Changes to a minibinder against a mycobacterial DUF1795 protein

The target was a DUF1795 domain-containing protein from Mycobacterium.

Target sequence: MRLHSEATDEPLLAIPKPAGWTFSTRENSSLVRGALSKPSLEASGFTPSFVVALANVTGDASTPEQALDTERAGRAQKVKIDNDEPGTQCGYPSRTLTYTYEGRASTTLMIAAEDELQNIWISTVDTQTIEPNNPEYLAAKRTILDGFQFSLPNNNQ

Starting binder sequence: MSIYDKQIIKSLEKILELIKDFDSYGAIQLKEFIKKSIKDIKEGKFKISMFELMDIEFRALLFVLKN

The two are predicted to dock like this:
């Protein structure tokens, strides 16, 4: 499903919505673009979630890789990063972080890109759960994170 | 202020508006923290990550969802 854009020059974002996951825009802000949760997987008062955010970091980062490094560093001030896997998503540099935050198993997929106007964009998909080994959660996590779409607007296409 | 800092301030202002009418001790403390953060970002004294902003938003939403 396509997520809301705040402006026409923003990257286009889309996220898979597996069966039984609820989409919400209540969390939306200047950064947050949408969230998924599954109430039937609630455990210990916490419902598993996926939150999508997008930021323009032009001037704070000069490359997509620097944008990824800066956001990782900000998280590392609050949590111990257990794993950091560099990669690519939709043809752009990415990193996947795993850590524990306040007793919740947490994963962050980050994607960063430079557009033709030399803007630097970074998007994150954050997921948290109390039950990281639940097979239904793991299947949804693979579907959502692997299927997350990030594309620059058609200024060059 | 950078484009990012302006985006962060807009998000913090929205969060502040979301909880403006909650008067519990925890809500007052969160509103004061958000106000201080906005001031410090404007003065170039503070940089906030996307992670930290989303954590603030989550804490604010707990007030809204409980009431």
């Amino acid at each position: 499903m396509r997520l809301h854009s705040e402006a026409t020059d923003e990257p286009l974002l889309a996220i898979p919505k597996p069966a039984g996951w609820t989409f919400s825009t209540r969390e939306n802000s200047s950064l947050v673009r949408g969230a998924l949760s599954k109430p039937s997987l609630e455990a210990s008062g916490f419902t598993p979630s996926f939150v999508v955010a997008l930021a323009n970091v032009t001037g704070d980062a000069s490359t997509p890789e620097q944008a990824l490094d800066t956001e990782r560093a900000g998280r590392a001030q609050k949590v111990k990063i257990d794993n950091d896997e560099p990669g690519t998503q939709c043809g752009y540099p990415s990193r996947t972080l795993t850590y524990t935050y306040e007793g919740r198993a947490s994963t962050t997929l980050m994607i960063a890109a430079e557009d033709e106007l030399q803007n630097i964009w970074i998007s994150t998909v954050d997921t948290q759960t109390i039950e990281p080994n639940n097979p239904e959660y793991l299947a949804a996590k693979r579907t959502i994170l692997d299927g997350f779409q990030f594309s620059l607007p058609n200024n060059n296409q | 202020m950078s484009i990012y800092d302006k985006q962060i301030i807009k998000s913090l202002e929205k969060i502040l508006e979301l909880i403006k009418d909650f008067d519990s001790y925890g809500a007052i403390q969160l509103k004061e923290f958000i106000k201080k953060s906005i001031k410090d970002i404007k003065e170039g004294k503070f940089k906030i990550s996307m992670f930290e902003l989303m954590d603030i938003e989550f804490r604010a939403l707990l007030f809204v969802l409980k009431n």

All structures and changes in binding described here were computed, and none was measured.

The first candidate, E52D, had no clear effect on predicted binding. E52, in the binder's third helix, had rested against target K78 and formed a salt bridge with it. The shorter aspartate gave up the packing but kept the bridge, which suggested that the extra length was dispensable. The starting design remained the baseline.

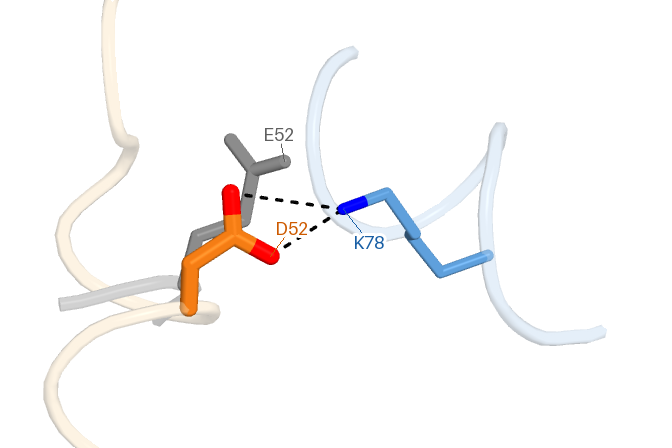
E52D beside target K78, with the old side chain in gray, the new one in orange and the target in blue. In every panel, a dashed line is a polar contact in that particular model; some don't hold up in repeat predictions, and the text doesn't count them.

Given Y4A, the model expected essentially unaltered binding. The tyrosine, in the first helix, had lain against target A55 and V57. Alanine lost both contacts but kept the hydrogen bond to target N56, which ran between backbones and needed no particular side chain. The change was not kept.

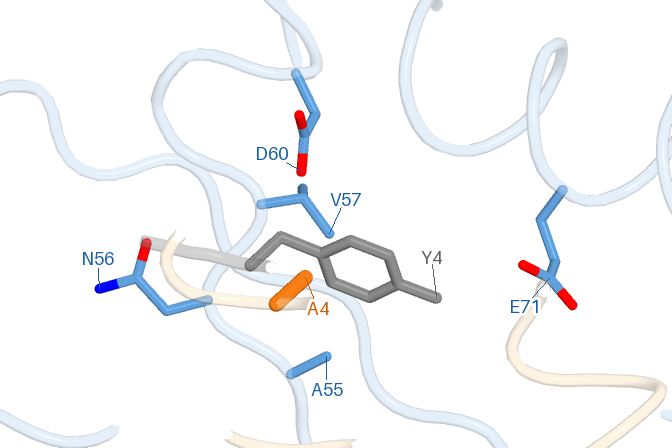
Y4A with target A55, N56, V57, D60 and E71.

As for E52Q/R59E, the binder was predicted to hold the target more loosely than the baseline did. Glutamine still touched target K78 but could not form the salt bridge, and position 59, also in the third helix, lost its bridge to target E102. Placing an acid near E102 may have added repulsion, though the cost could not be divided between the two changes.

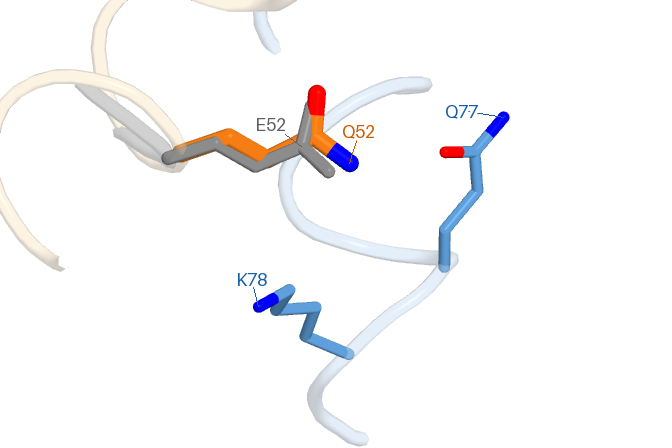
E52Q with target Q77 and K78.

The predicted effect of S2A on binding was negligible. Serine, in the binder's N-terminal loop, had hydrogen-bonded to target D60, which alanine only grazed. That bond appeared to contribute little, and the baseline stood.

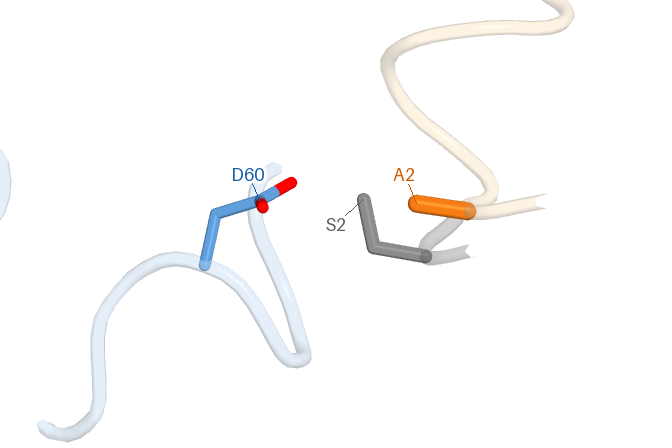
S2A beside target D60.

With S2N at the same position, the model expected diminished binding. Asparagine kept the hydrogen bond to target D60, but binder D5 came close to that like charge, and bonds from binder Y4 and Q7 to the target backbone were lost. Since alanine had been tolerated, the larger side chain may have shifted the start of the helix, although no single lost contact clearly explained the result.

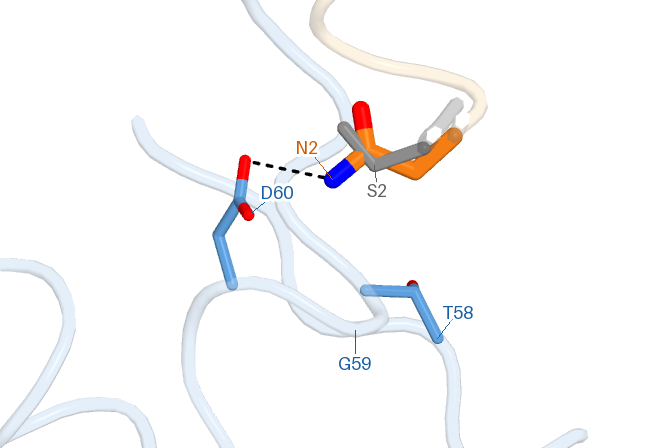
S2N with target T58, G59 and D60.

In the case of L65F, the binder was predicted to bind much like the baseline. Leucine, near the end of the third helix, had scarcely reached target R26, whereas phenylalanine settled against it. The added contact brought no evident benefit, and leucine stayed.

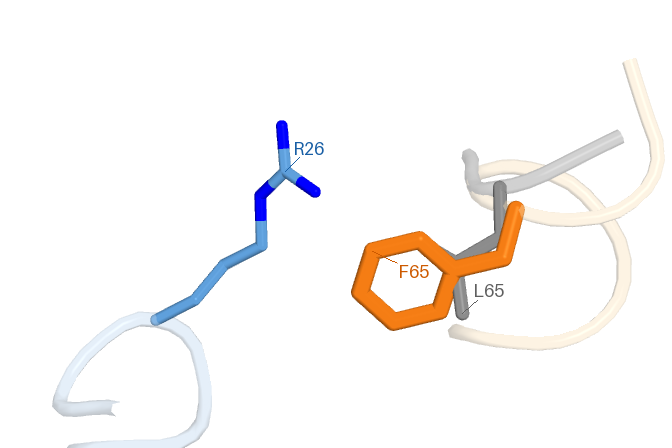
L65F beside target R26.

The computed effect of F58L/L61V on binding was unfavorable. Both changes shrank side chains on the third helix. Position 58 lost its packing against target F46 and merely brushed target R104, while position 61 no longer reached target E27. The smaller residues probably left this stretch less well supported, but neither was tested alone.

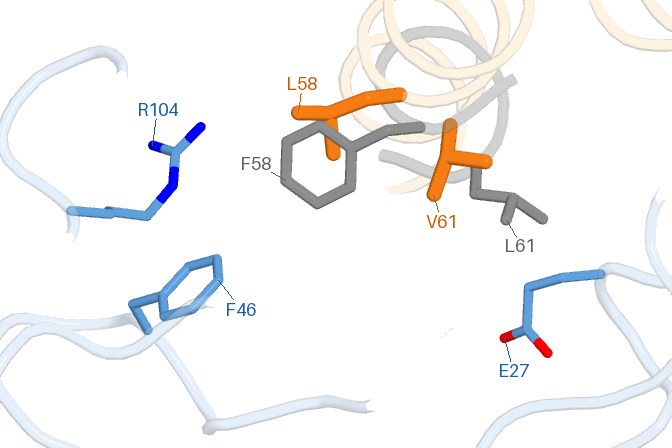
F58L/L61V with target E27, F46 and R104.

Given F22Y, the model expected binding to stay about the same. The position lay in a binder loop, and neither residue made a lasting contact with the target, so the added hydroxyl apparently had nothing there to engage.

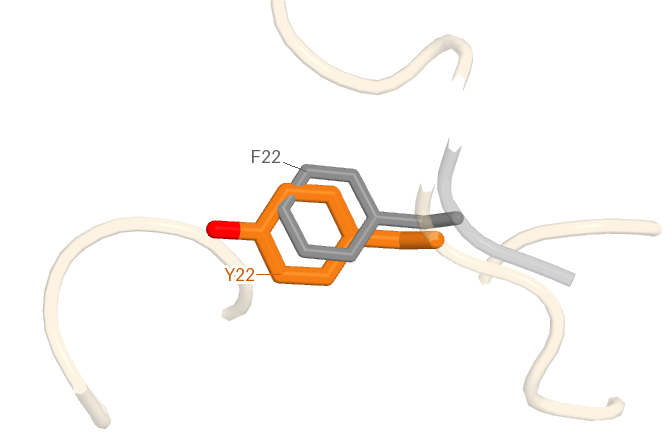
F22Y, with no target residue close enough to be drawn.

As for E52D/F63L, predicted binding again matched the baseline. Aspartate once more preserved the salt bridge to target K78 without the packing, and position 63 in the third helix had no steady partner on the target before or after. The backbone bond between binder Y4 and target N56 disappeared without a net penalty, arguing against its loss as the sole explanation for S2N. The baseline was still the starting design.

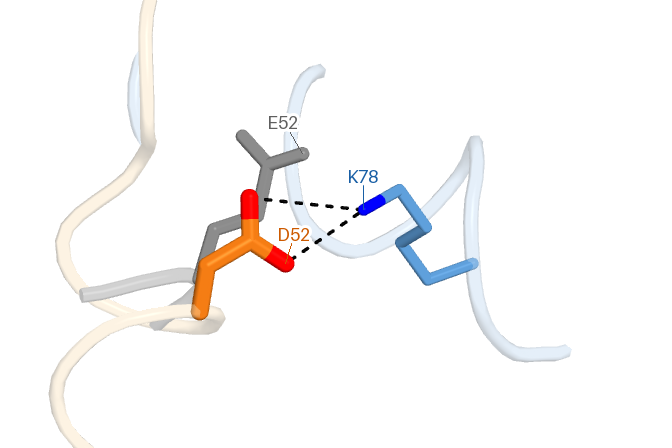
E52D beside target K78.

R59F had no appreciable effect on computed binding. The salt bridge to target E102 vanished, and phenylalanine found no stable contact in its place, although neighboring binder F58 gained packing against target E27 and V51. The bridge thus seemed expendable, which pointed to the introduced acid, the lost K78 bridge or the combination as the trouble in E52Q/R59E. Arginine was retained.

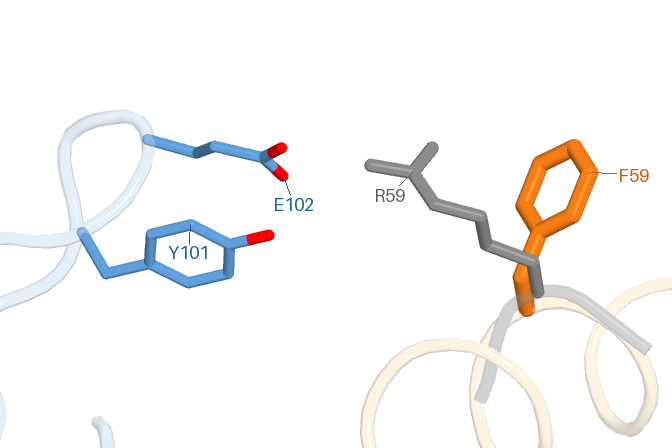
R59F with target Y101 and E102.

With S11A, the model expected improved binding. Serine, in the first helix, had hydrogen-bonded to the backbone of target S30 and L31. Alanine instead packed against L31 and bonded to S30 through its own backbone. Nearby, binder Q7 gained a hydrogen bond to target S30, and binder K14 and L18 picked up contacts with target R26. A small, nonpolar, helix-favoring residue may have seated the helix better against this target loop. S11A was carried forward as the new baseline.

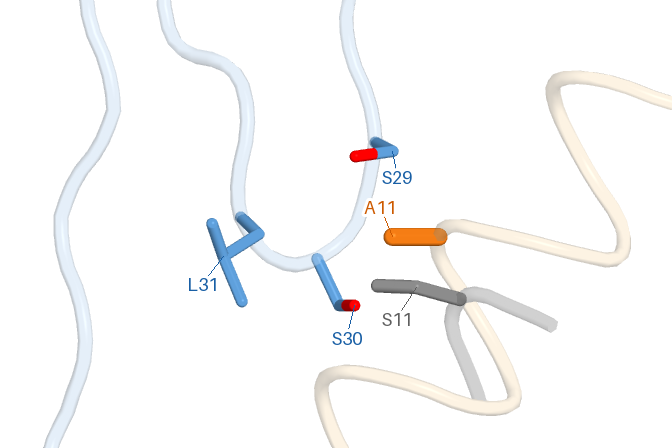
S11A with target S29, S30 and L31.

When M50L was added, the binder was predicted to bind about as tightly as that new baseline. Methionine, at the start of the third helix, had touched target A53, A55, E71 and T124. The shorter, branched leucine reached only A55 and E71, yet apparently filled enough of this largely nonpolar site. The change was not adopted.

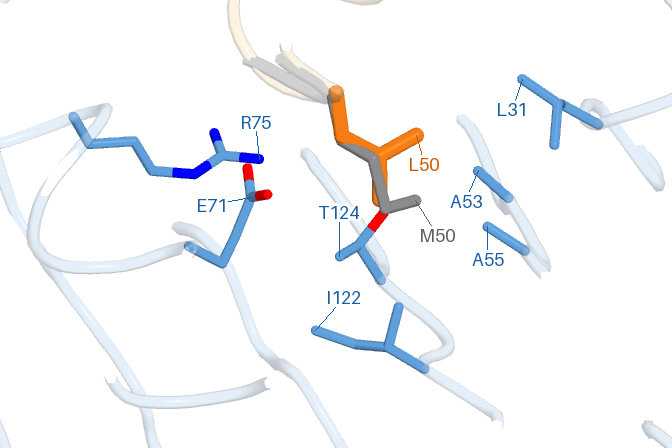
M50L with target L31, A53, A55, E71, R75, I122 and T124.

The predicted effect of F58Y/L65D on binding was favorable. In the baseline structure, binder F58 had lain against target S49, V51, D126, T127 and Q128, and binder L65 against target T47. Tyrosine now packed against target F46, as phenylalanine had in the starting design, and aspartate formed a salt bridge with target R26. An aromatic pairing together with a complementary charge plausibly secured this end of the third helix, but neither change could be credited separately. Both joined S11A in the baseline.

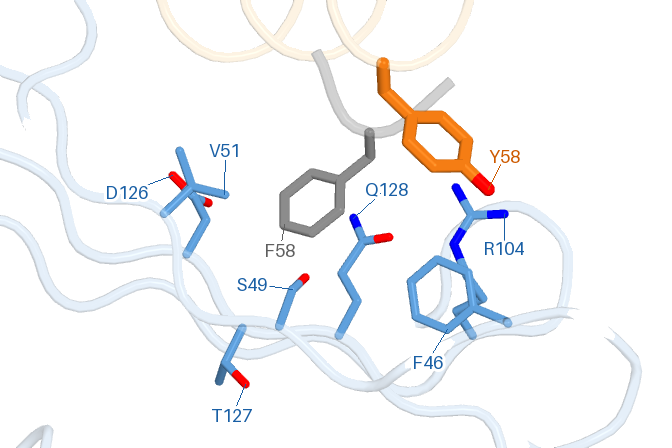
F58Y with target F46, S49, V51, R104, D126, T127 and Q128.

Given Q29E/M50L, the model expected no real difference in binding from the updated baseline. Position 29, in the second helix, made no persistent target contact with either residue. Leucine at position 50 kept target L31, A53, A55 and E71, including the backbone hydrogen bond to E71, but lost target L54, I122 and T124. Again a less extensive hydrophobic fit seemed sufficient, and neither change was kept.

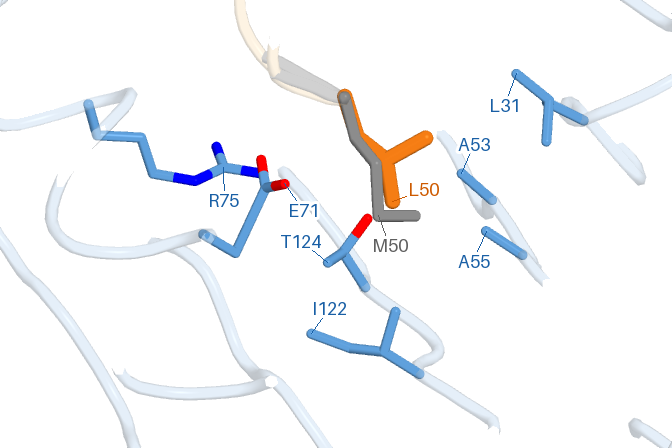
M50L among target L31, A53, A55, E71, R75, I122 and T124.

As for K10L/R59Y, the binder was predicted to hold the target much as the baseline did. Leucine in the first helix rested on target S30, which lysine had hardly touched. Tyrosine replaced arginine's salt bridge to target E102 and hydrogen bond to target Y101 with a hydrogen bond to E102. The two effects may have been small or may have offset each other, and the baseline stood.

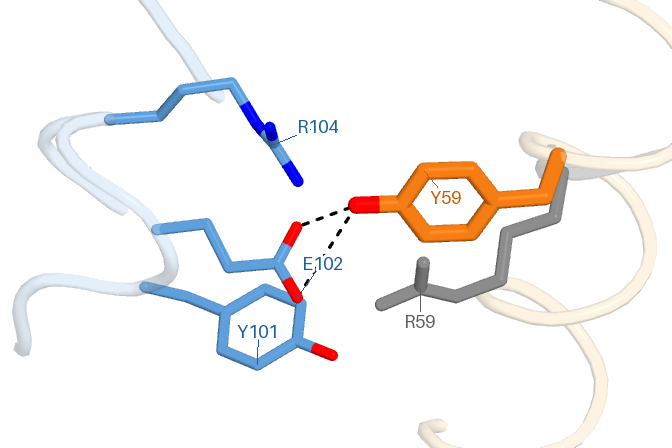
R59Y with target Y101, E102 and R104.

The computed effect of Q7K/M54F on binding was strongly unfavorable. Glutamine, in the first helix, had hydrogen-bonded to the backbone of target S30, L54 and N56. Lysine lost those bonds, although it stayed in contact with S30 and formed a salt bridge with target E6. In the third helix, phenylalanine kept methionine's contacts with target V32 and A53 and added target D126, while binder Y4 and M50 lost their backbone bonds to target N56 and E71, respectively. Lysine cannot both donate and accept hydrogen bonds as an amide does, and the rigid ring may have pushed the surfaces apart. Either change, or both, could have caused the large drop.

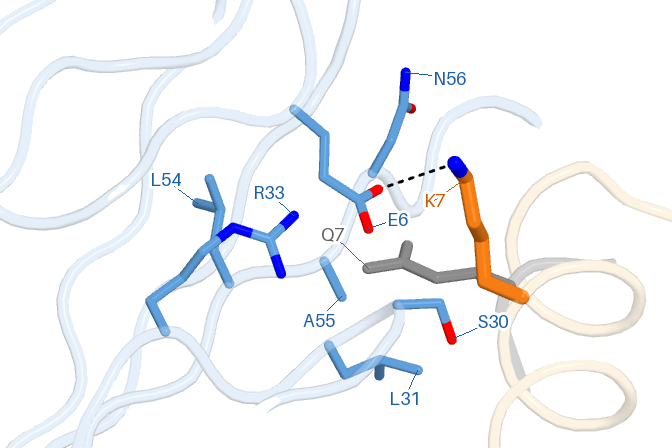
Q7K with target E6, S30, L31, R33, L54, A55 and N56.

The best design overall was S11A/F58Y/L65D. It was predicted to bind far better than the starting design, and its interface was modelled with confidence.

Final binder sequence: MSIYDKQIIKALEKILELIKDFDSYGAIQLKEFIKKSIKDIKEGKFKISMFELMDIEYRALLFVDKN

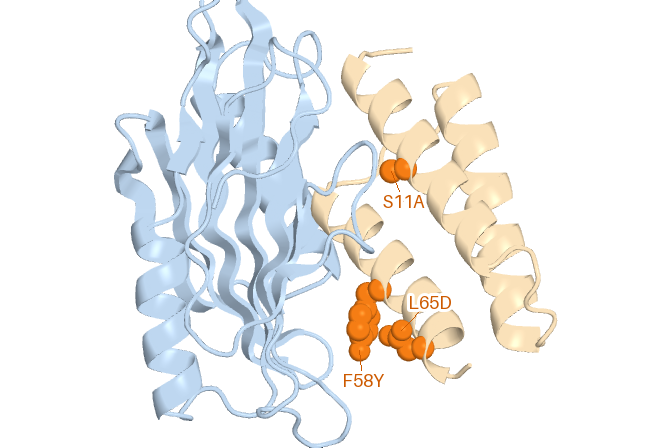
The final complex, with the target in pale blue, the binder in pale orange and the side chains changed by S11A/F58Y/L65D as orange spheres.

The predictions favored a binder that met this target with its first and third helices. On the first, they favored alanine over serine at position 11, beside target S30 and L31, with binder Q7 and K14 supplying hydrogen bonds to the target backbone. On the third, binder M50, F51, L53 and M54 formed the hydrophobic center, covering target L31, V32, A53, A55, Y99 and Y101. Leucine was an acceptable substitute at position 50, while the roles of F51 and L53 rested on their contacts alone. Farther along, the preferred combination was tyrosine at 58 against target F46 and aspartate at 65 opposite target R26. Either acid served at position 52, opposite target K78.

The model was largely indifferent to the ring of binder Y4 and the hydroxyl of binder S2, and it tolerated aromatic residues at position 59. It disfavored asparagine at position 2 and three paired changes: neutralizing 52 while making 59 acidic, shrinking 58 and 61 together, and, most of all, combining lysine at 7 with phenylalanine at 54.